Biochemist: The site on this DUF5082 domain-containing protein from Butyrivibrio is mostly helical, with greasy side chains lying among acidic and basic ones. How does a minibinder cover the first kind while accommodating the second?

Target sequence: MSRRGDIEREIRHNCEKIDDYRSEISDLQEKAEIIKEKERRIRKEVYEPTRSYDITHGDVFRGRLEREVEEYRAEICRRTAMGLGETGKLLSDIQSIIDRIYELIEELEHRNSELEAELCSLEDDY

Starting binder: MSIFKILLEIAEINQKEILKSVKEKVKSSGKSEEEKEKILSPLEEFAEFFQKPLKKFKEEEEE

Predicted complex (target, then binder):
């Protein structure tokens, strides 16, 4: 196998890896959009109504047990907000993975540019 | 198992644990049954209000 054949094989292999990485980015972006939409629905249909819910129905609750009932609503609201925050962290992590895959693609593209230049140099000999 | 389904299950488990604790405190309080009912009724109404959209979303994830 010639040096030319080795170079051409590496370029082709790198292009195949780039195509695989671009497919992975597309899949991750699609999943991220689904997660964003579901998070938006929970915020609007669960979190916001729970935050504004008047468990007393306008009555003044006085006493230790009545305060515990309102604290229950407040704690559920707080934990729902924490879950929405965890969803935001997941989306941030997905984007970080996408960014790292772009870096790998850039490295392969740079390597292929070097290989193309070497290939052109060999074509000029003889 | 989607991450969204997991988050919904965690929210449901948390709500049930806290609700159980509050109900036990009310039932063991020594208050009259009328006083307990005045506290437990709004608590159960809110619990149903919170759980209803969660059940809807869980059913959507099962499809």
């Amino acid at each position: 196998m010639s040096r030319r054949g080795d170079i051409e094989r590496e370029i082709r292999h790198n292009c195949e890896k780039i195509d695989d990485y671009r497919s992975e980015i597309s899949d991750l972006q699609e999943k991220a959009e689904i997660i964003k939409e579901k998070e938006r629905r929970i915020r609007k249909e669960v979190y916001e109504p729970t935050r504004s819910y008047d468990i007393t129905h306008g009555d003044v609750f006085r006493g230790r047990l009545e305060r515990e009932v309102e604290e229950y609503r407040a704690e559920i609201c707080r934990r729902t907000a924490m879950g929405l925050g965890e969803t935001g962290k997941l989306l941030s992590d997905i984007q970080s993975i996408i960014d790292r895959i772009y870096e790998l693609i850039e490295e392969l593209e740079h390597r292929n540019s070097e290989l193309e230049a070497e290939l052109c140099s060999l074509e000029d000999d003889y | 198992m989607s991450i969204f389904k997991i988050l919904l299950e965690i929210a449901e488990i948390n709500q049930k644990e806290i609700l159980k604790s509050v109900k036990e405190k009310v039932k063991s309080s020594g208050k009259s049954e009328e006083e307990k009912e005045k506290i437990l009724s709004p608590l159960e109404e809110f619990a149903e209000f919170f759980q209803k959209p969660l059940k809807k979303f869980k059913e959507e994830e099962e499809e």

Structural biologist: It lays two helices across the site, and mutations to the binder are judged against the baseline, the best design so far. All structures and binding effects here are computed, not measured.

Biochemist: What happens with Phe46→Val, in the second helix?

Structural biologist: Phe46 nestles among the target's Thr50, Tyr53, Ile55, Tyr72, Arg73 and Ile76. Predicted affinity falls, and no reliable binding arrangement emerges. Valine is probably too short to fill the space the ring occupies.

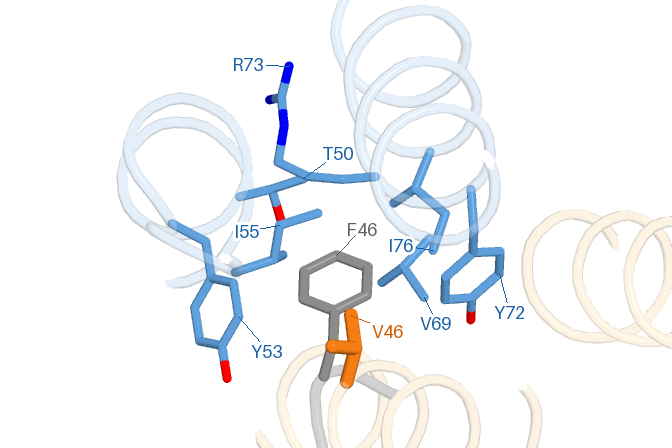
Phe46→Val among target residues including Tyr53, Tyr72 and Ile76, with the old side chain gray, the new one orange and the target's residues blue. Throughout, dashed lines are the polar contacts of just the one model drawn; some don't hold up in repeat predictions, and the text doesn't count them.

Biochemist: And Asn14→Gln, in the first helix?

Structural biologist: Asn14 lies against the target's Arg79 and hydrogen-bonds to it. This design ranks lower, with its placement uncertain. The extra methylene may misplace the amide, but there are no trustworthy contacts to confirm that.

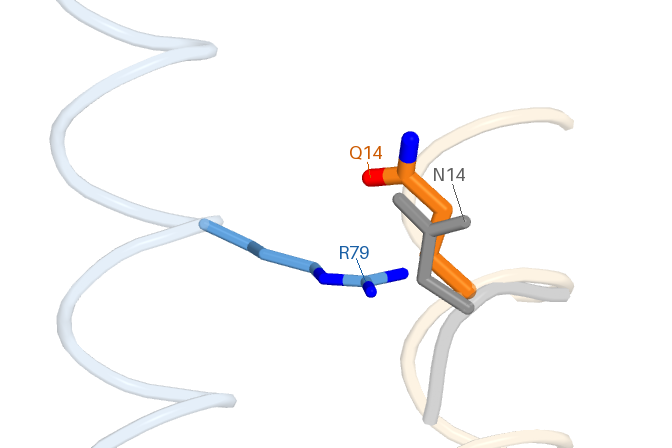
Asn14→Gln, overlaid on the baseline pose beside the target's Arg79.

Biochemist: What about Phe57→Leu?

Structural biologist: This second-helix ring covers the target's Arg41, Ile42, Glu45 and Val46. Predicted affinity holds about level, so Phe57 stays. Leucine reaches only Arg41 and Ile42, while binder Pro53 picks up target Glu45. A smaller hydrophobe apparently suffices.

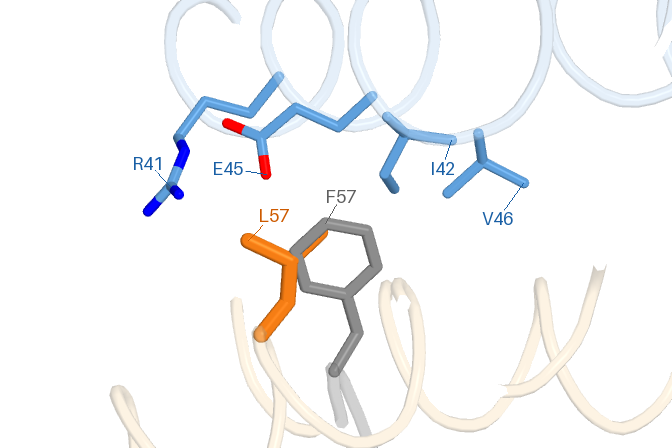
Phe57→Leu beside the target's Arg41, Ile42, Glu45 and Val46.

Biochemist: How does Lys31→Glu fare in the loop?

Structural biologist: Lys31 rests on the target's Leu65. The ranking is essentially unchanged, and lysine remains. Glutamate touches Leu65 too, suggesting that this contact depends little on charge.

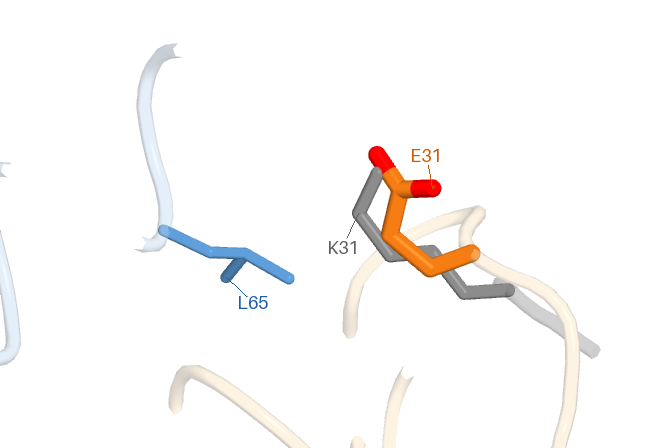
Lys31→Glu next to the target's Leu65.

Biochemist: What does Ile3→Tyr do?

Structural biologist: Ile3, near the start of the first helix, touches the target's Leu90. Predicted affinity rises, making this the baseline. Tyrosine keeps that contact and hydrogen-bonds to target Thr87. A ring with a hydroxyl plausibly suits this partly greasy, partly polar patch.

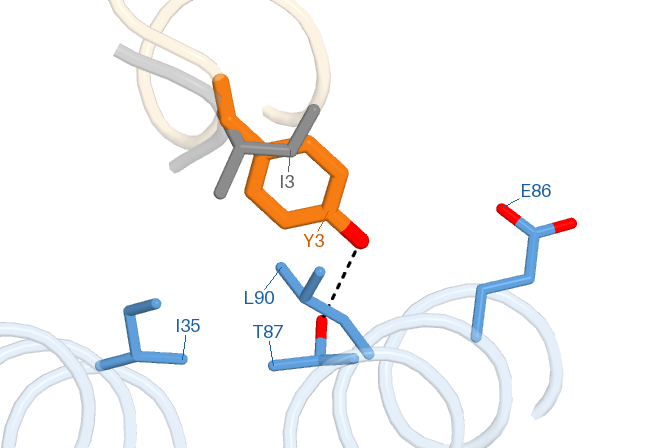
Ile3→Tyr near the target's Ile35, Glu86, Thr87 and Leu90.

Biochemist: And Ile18→Leu, further along that helix?

Structural biologist: Ile18 meets the target's Tyr72, Glu75 and Arg79. The design ranks higher, so Leu18 is carried forward. It trades Arg79 for target Ile76, while binder Gln15 loses some contact with Tyr72. Leucine's shape may fit better, and it generally favors helices more than isoleucine does.

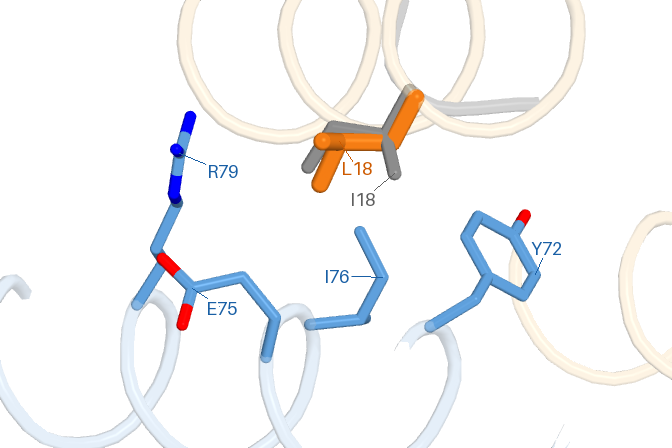
Ile18→Leu with the target's Tyr72, Glu75, Ile76 and Arg79.

Biochemist: What comes of Leu19→Ile/Lys25→Tyr/Phe49→Gln?

Structural biologist: In the first helix, Leu19 touches target Tyr72 and Lys25 forms a salt bridge with target Glu68. In the second, Phe49 leans on target Pro49 and Tyr53. Predicted affinity falls sharply, and the binder finds no dependable placement. Losing both a charge pair and an aromatic contact could explain it, but no single mutation can be blamed.

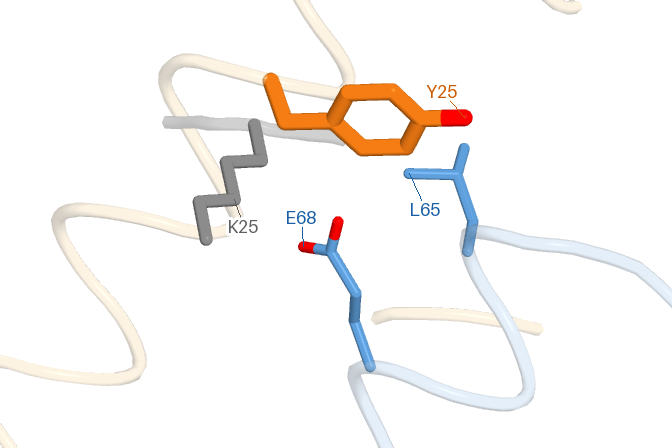
Lys25→Tyr, overlaid on the baseline pose near the target's Leu65 and Glu68.

Biochemist: What about Phe4→Tyr?

Structural biologist: In the baseline, this first-helix ring sits among the target's Ile35, Lys38, Ile42 and Thr87. The variant ranks lower. Tyrosine retains only Lys38 and Ile42 and gains no hydrogen bond, so its hydroxyl probably pushes the ring from a snug position.

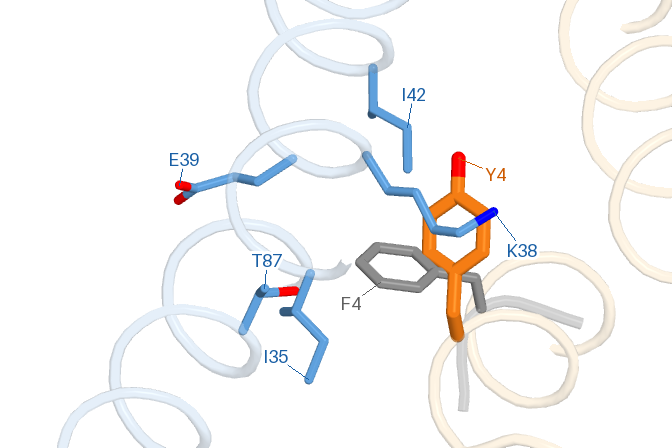
Phe4→Tyr among the target's Ile35, Lys38, Glu39, Ile42 and Thr87.

Biochemist: And Gln15→Ala/Pro53→Arg, one in each helix?

Structural biologist: Gln15 hydrogen-bonds to target Tyr72 and touches Ile76, while Pro53 contacts target Val46. Predicted affinity rises, and both mutations join the baseline. Ala15 bonds to Tyr72 through its own backbone. Arg53 bonds to the backbone of target Glu45 and lies against Pro49. Removing a proline may also steady the helix, though neither mutation is isolated. Binder Asn14 loses Arg79 here, so that contact seems dispensable.

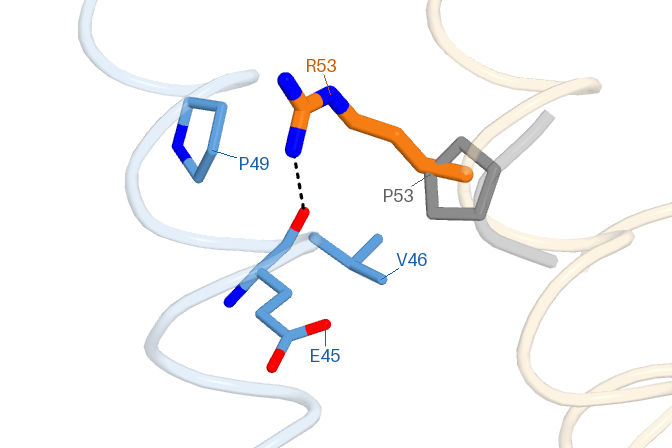
Pro53→Arg near the target's Glu45, Val46 and Pro49.

Biochemist: What does the reversal Tyr3→Ile show?

Structural biologist: Tyr3 now touches the target's Thr87 and Leu90, hydrogen-bonding to both the side chain and backbone of Thr87. The reversal ranks lower, so tyrosine stays. Isoleucine keeps only Leu90, supporting the inference that reaching Thr87 matters.

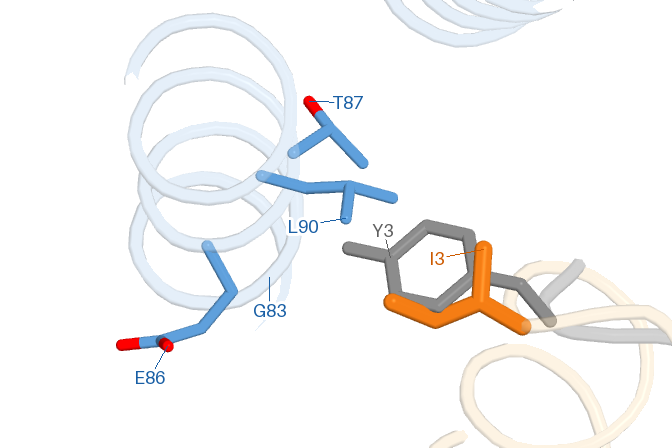
Tyr3→Ile beside the target's Gly83, Glu86, Thr87 and Leu90.

Biochemist: How about Lys38→Phe/Phe46→Met/Lys56→Glu, all in the second helix?

Structural biologist: Binder Lys38 has no lasting partner, Phe46 fills its pocket, and Lys56 pairs with target Glu45 near Arg41. There is a steep fall in predicted affinity. Phe38 reaches target Phe61, Leu65 and Val69, but Met46 misses Ile55 and Tyr72, Glu56 has no steady contact, and binder Tyr3 lets go of Thr87. Together, those losses probably outweigh the gains.

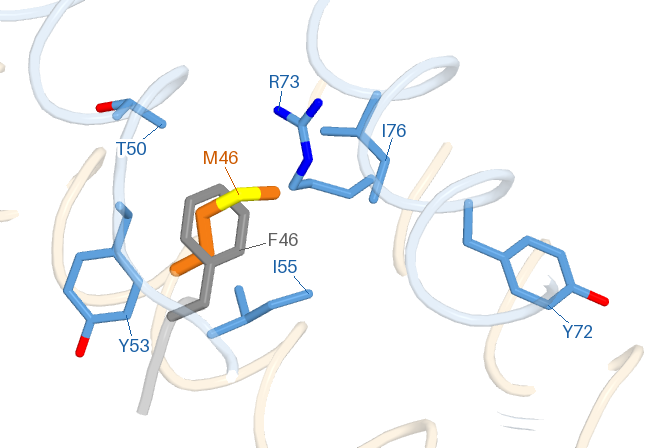
Phe46→Met among target residues including Tyr53, Ile55, Tyr72 and Ile76.

Biochemist: And Val22→Leu/Ser29→Asp/Phe57→Arg?

Structural biologist: Val22, in the first helix, touches target Tyr72. Ser29, in the loop, touches target Leu65, and Phe57 covers the patch around Ile42. The combination ranks lower. Leu22 adds target Glu68 and Val69, and Asp29 pairs with target Arg64. Arg57 pairs with target Glu45, but leaves Ile42 and sits near the like-charged Arg41, while binder Lys56 loses its salt bridge. Charge at 57 may be the cost, though the effects are entangled.

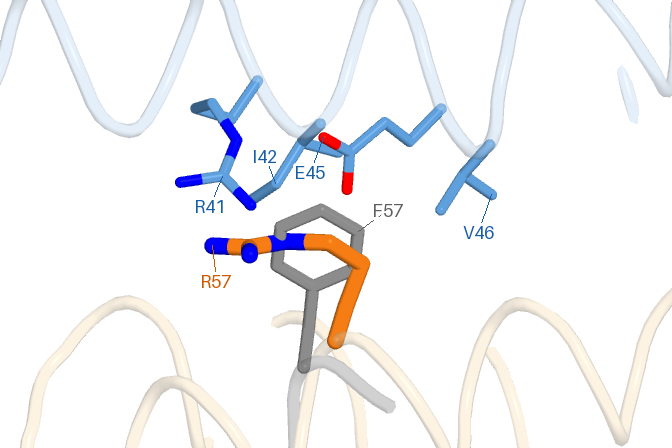
Phe57→Arg beside the target's Arg41, Ile42, Glu45 and Val46.

Biochemist: What about Lys25→Glu alone?

Structural biologist: Lys25 lies along the target's Glu68 and pairs with its charge. Predicted affinity falls a long way. Glutamate finds target Arg64 and Leu65, but is now close to Glu68, another acid. Replacing attraction with repulsion is the likely cause.

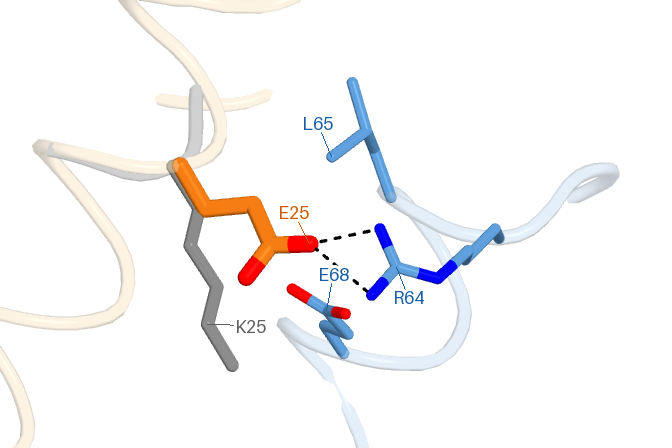
Lys25→Glu near the target's Arg64, Leu65 and Glu68.

Biochemist: What happens with Ala11→Phe/Phe50→Tyr/Phe57→Leu?

Structural biologist: Ala11, in the first helix, makes no steady contact. In the second, Phe50 touches target Val46 and Ile76, and Phe57 still covers the Ile42 patch. This design ranks higher and becomes the baseline. Phe11 lies over target Thr80 and Gly83, where glycine leaves room for a ring. Tyr50 keeps the old contacts, adds target Thr50 and hydrogen-bonds to Thr80. Leu57 touches Arg41 and Ile42. Since it was neutral alone earlier, the gain probably comes from Phe11, Tyr50 or both.

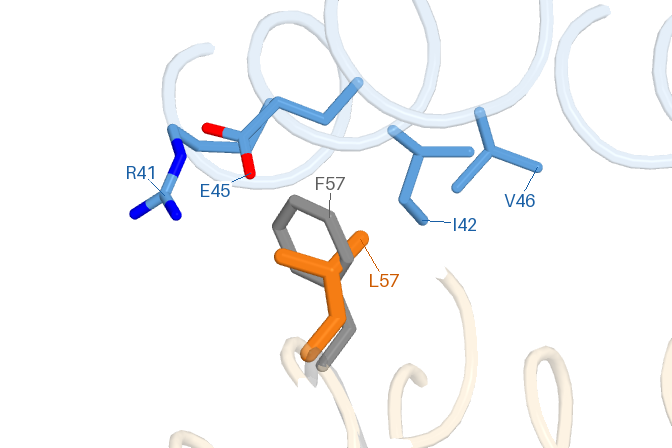
Phe57→Leu with the target's Arg41, Ile42, Glu45 and Val46.

Biochemist: And Ala15→Leu?

Structural biologist: Ala15 bonds through its backbone to the target's Tyr72. Predicted affinity barely moves, and alanine stays. Leucine preserves the bond and adds target Ile76, and the contacts don't explain why that brings no benefit.

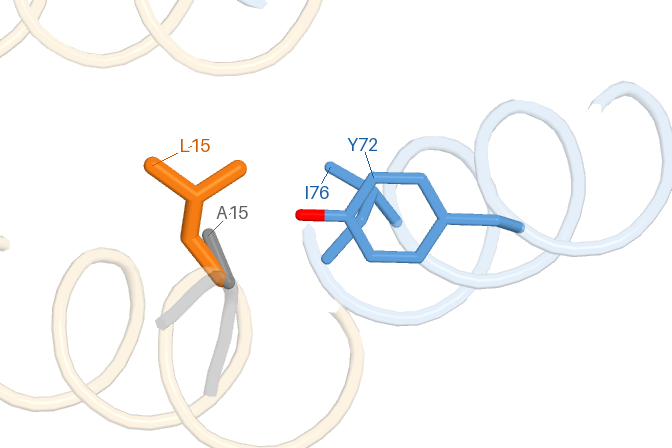
Ala15→Leu beside the target's Tyr72 and Ile76.

Biochemist: What does Lys31→Arg do?

Structural biologist: Lys31 still rests on the target's Leu65. The two designs rank about equally, so lysine remains. Arginine keeps Leu65 and adds a salt bridge to target Glu66, perhaps too exposed to water to count for much.

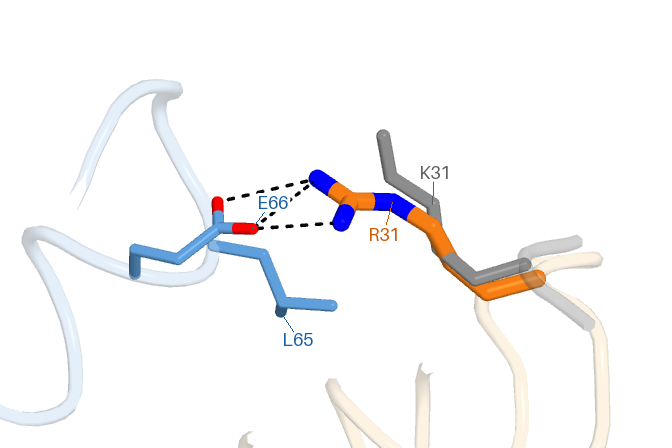
Lys31→Arg near the target's Leu65 and Glu66.

Biochemist: And Lys38→Ile/Ser41→Lys?

Structural biologist: Neither second-helix residue has a steady target contact. Predicted affinity is much the same, and the baseline stands. The replacements also stay clear of the target, which probably explains the indifference, although binder Leu57 slips off target Arg41.

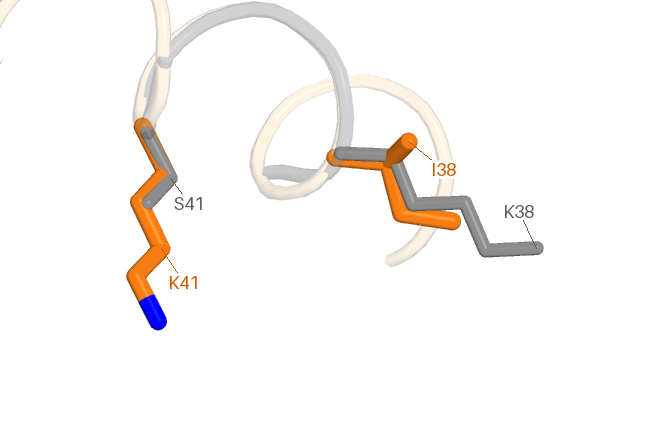
Lys38→Ile/Ser41→Lys, with no target residue close enough to be drawn.

Biochemist: Which design is best overall?

Structural biologist: The one carrying Ile3→Tyr/Ala11→Phe/Gln15→Ala/Ile18→Leu/Phe50→Tyr/Pro53→Arg/Phe57→Leu. It ranks far higher than the start, and its interface is predicted with confidence.

Final binder: MSYFKILLEIFEINAKELLKSVKEKVKSSGKSEEEKEKILSPLEEFAEFYQKRLKKLKEEEEE

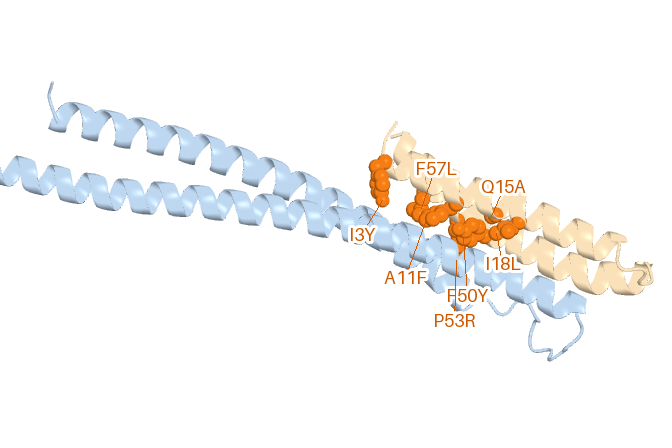
The final complex, with the target pale blue, the binder pale orange and the side chains that differ from the start as orange spheres.

Biochemist: So what does this target want from a binder?

Structural biologist: The predictions favor a hydrophobic core with well-placed polar groups around it. On the binder, that means Phe46 in the pocket lined by target Tyr53, Tyr72 and Ile76, Phe4 against target Ile42, and Leu18 by target Tyr72. Tyr3 supplies a hydrogen bond to target Thr87, and Lys25 a positive charge facing target Glu68. Phe11 with Tyr50 around target Thr80, and Ala15 with Arg53, are favored too, though only as parts of combinations. Binder position 57 accepts leucine or phenylalanine, and loop position 31 tolerates either charge.

The predictions disfavor shrinking Phe46, lengthening Asn14, adding a hydroxyl to Phe4 and, especially, putting an acid at 25. An extra salt bridge or greasy contact is not enough in itself, particularly when established contacts are given up for it.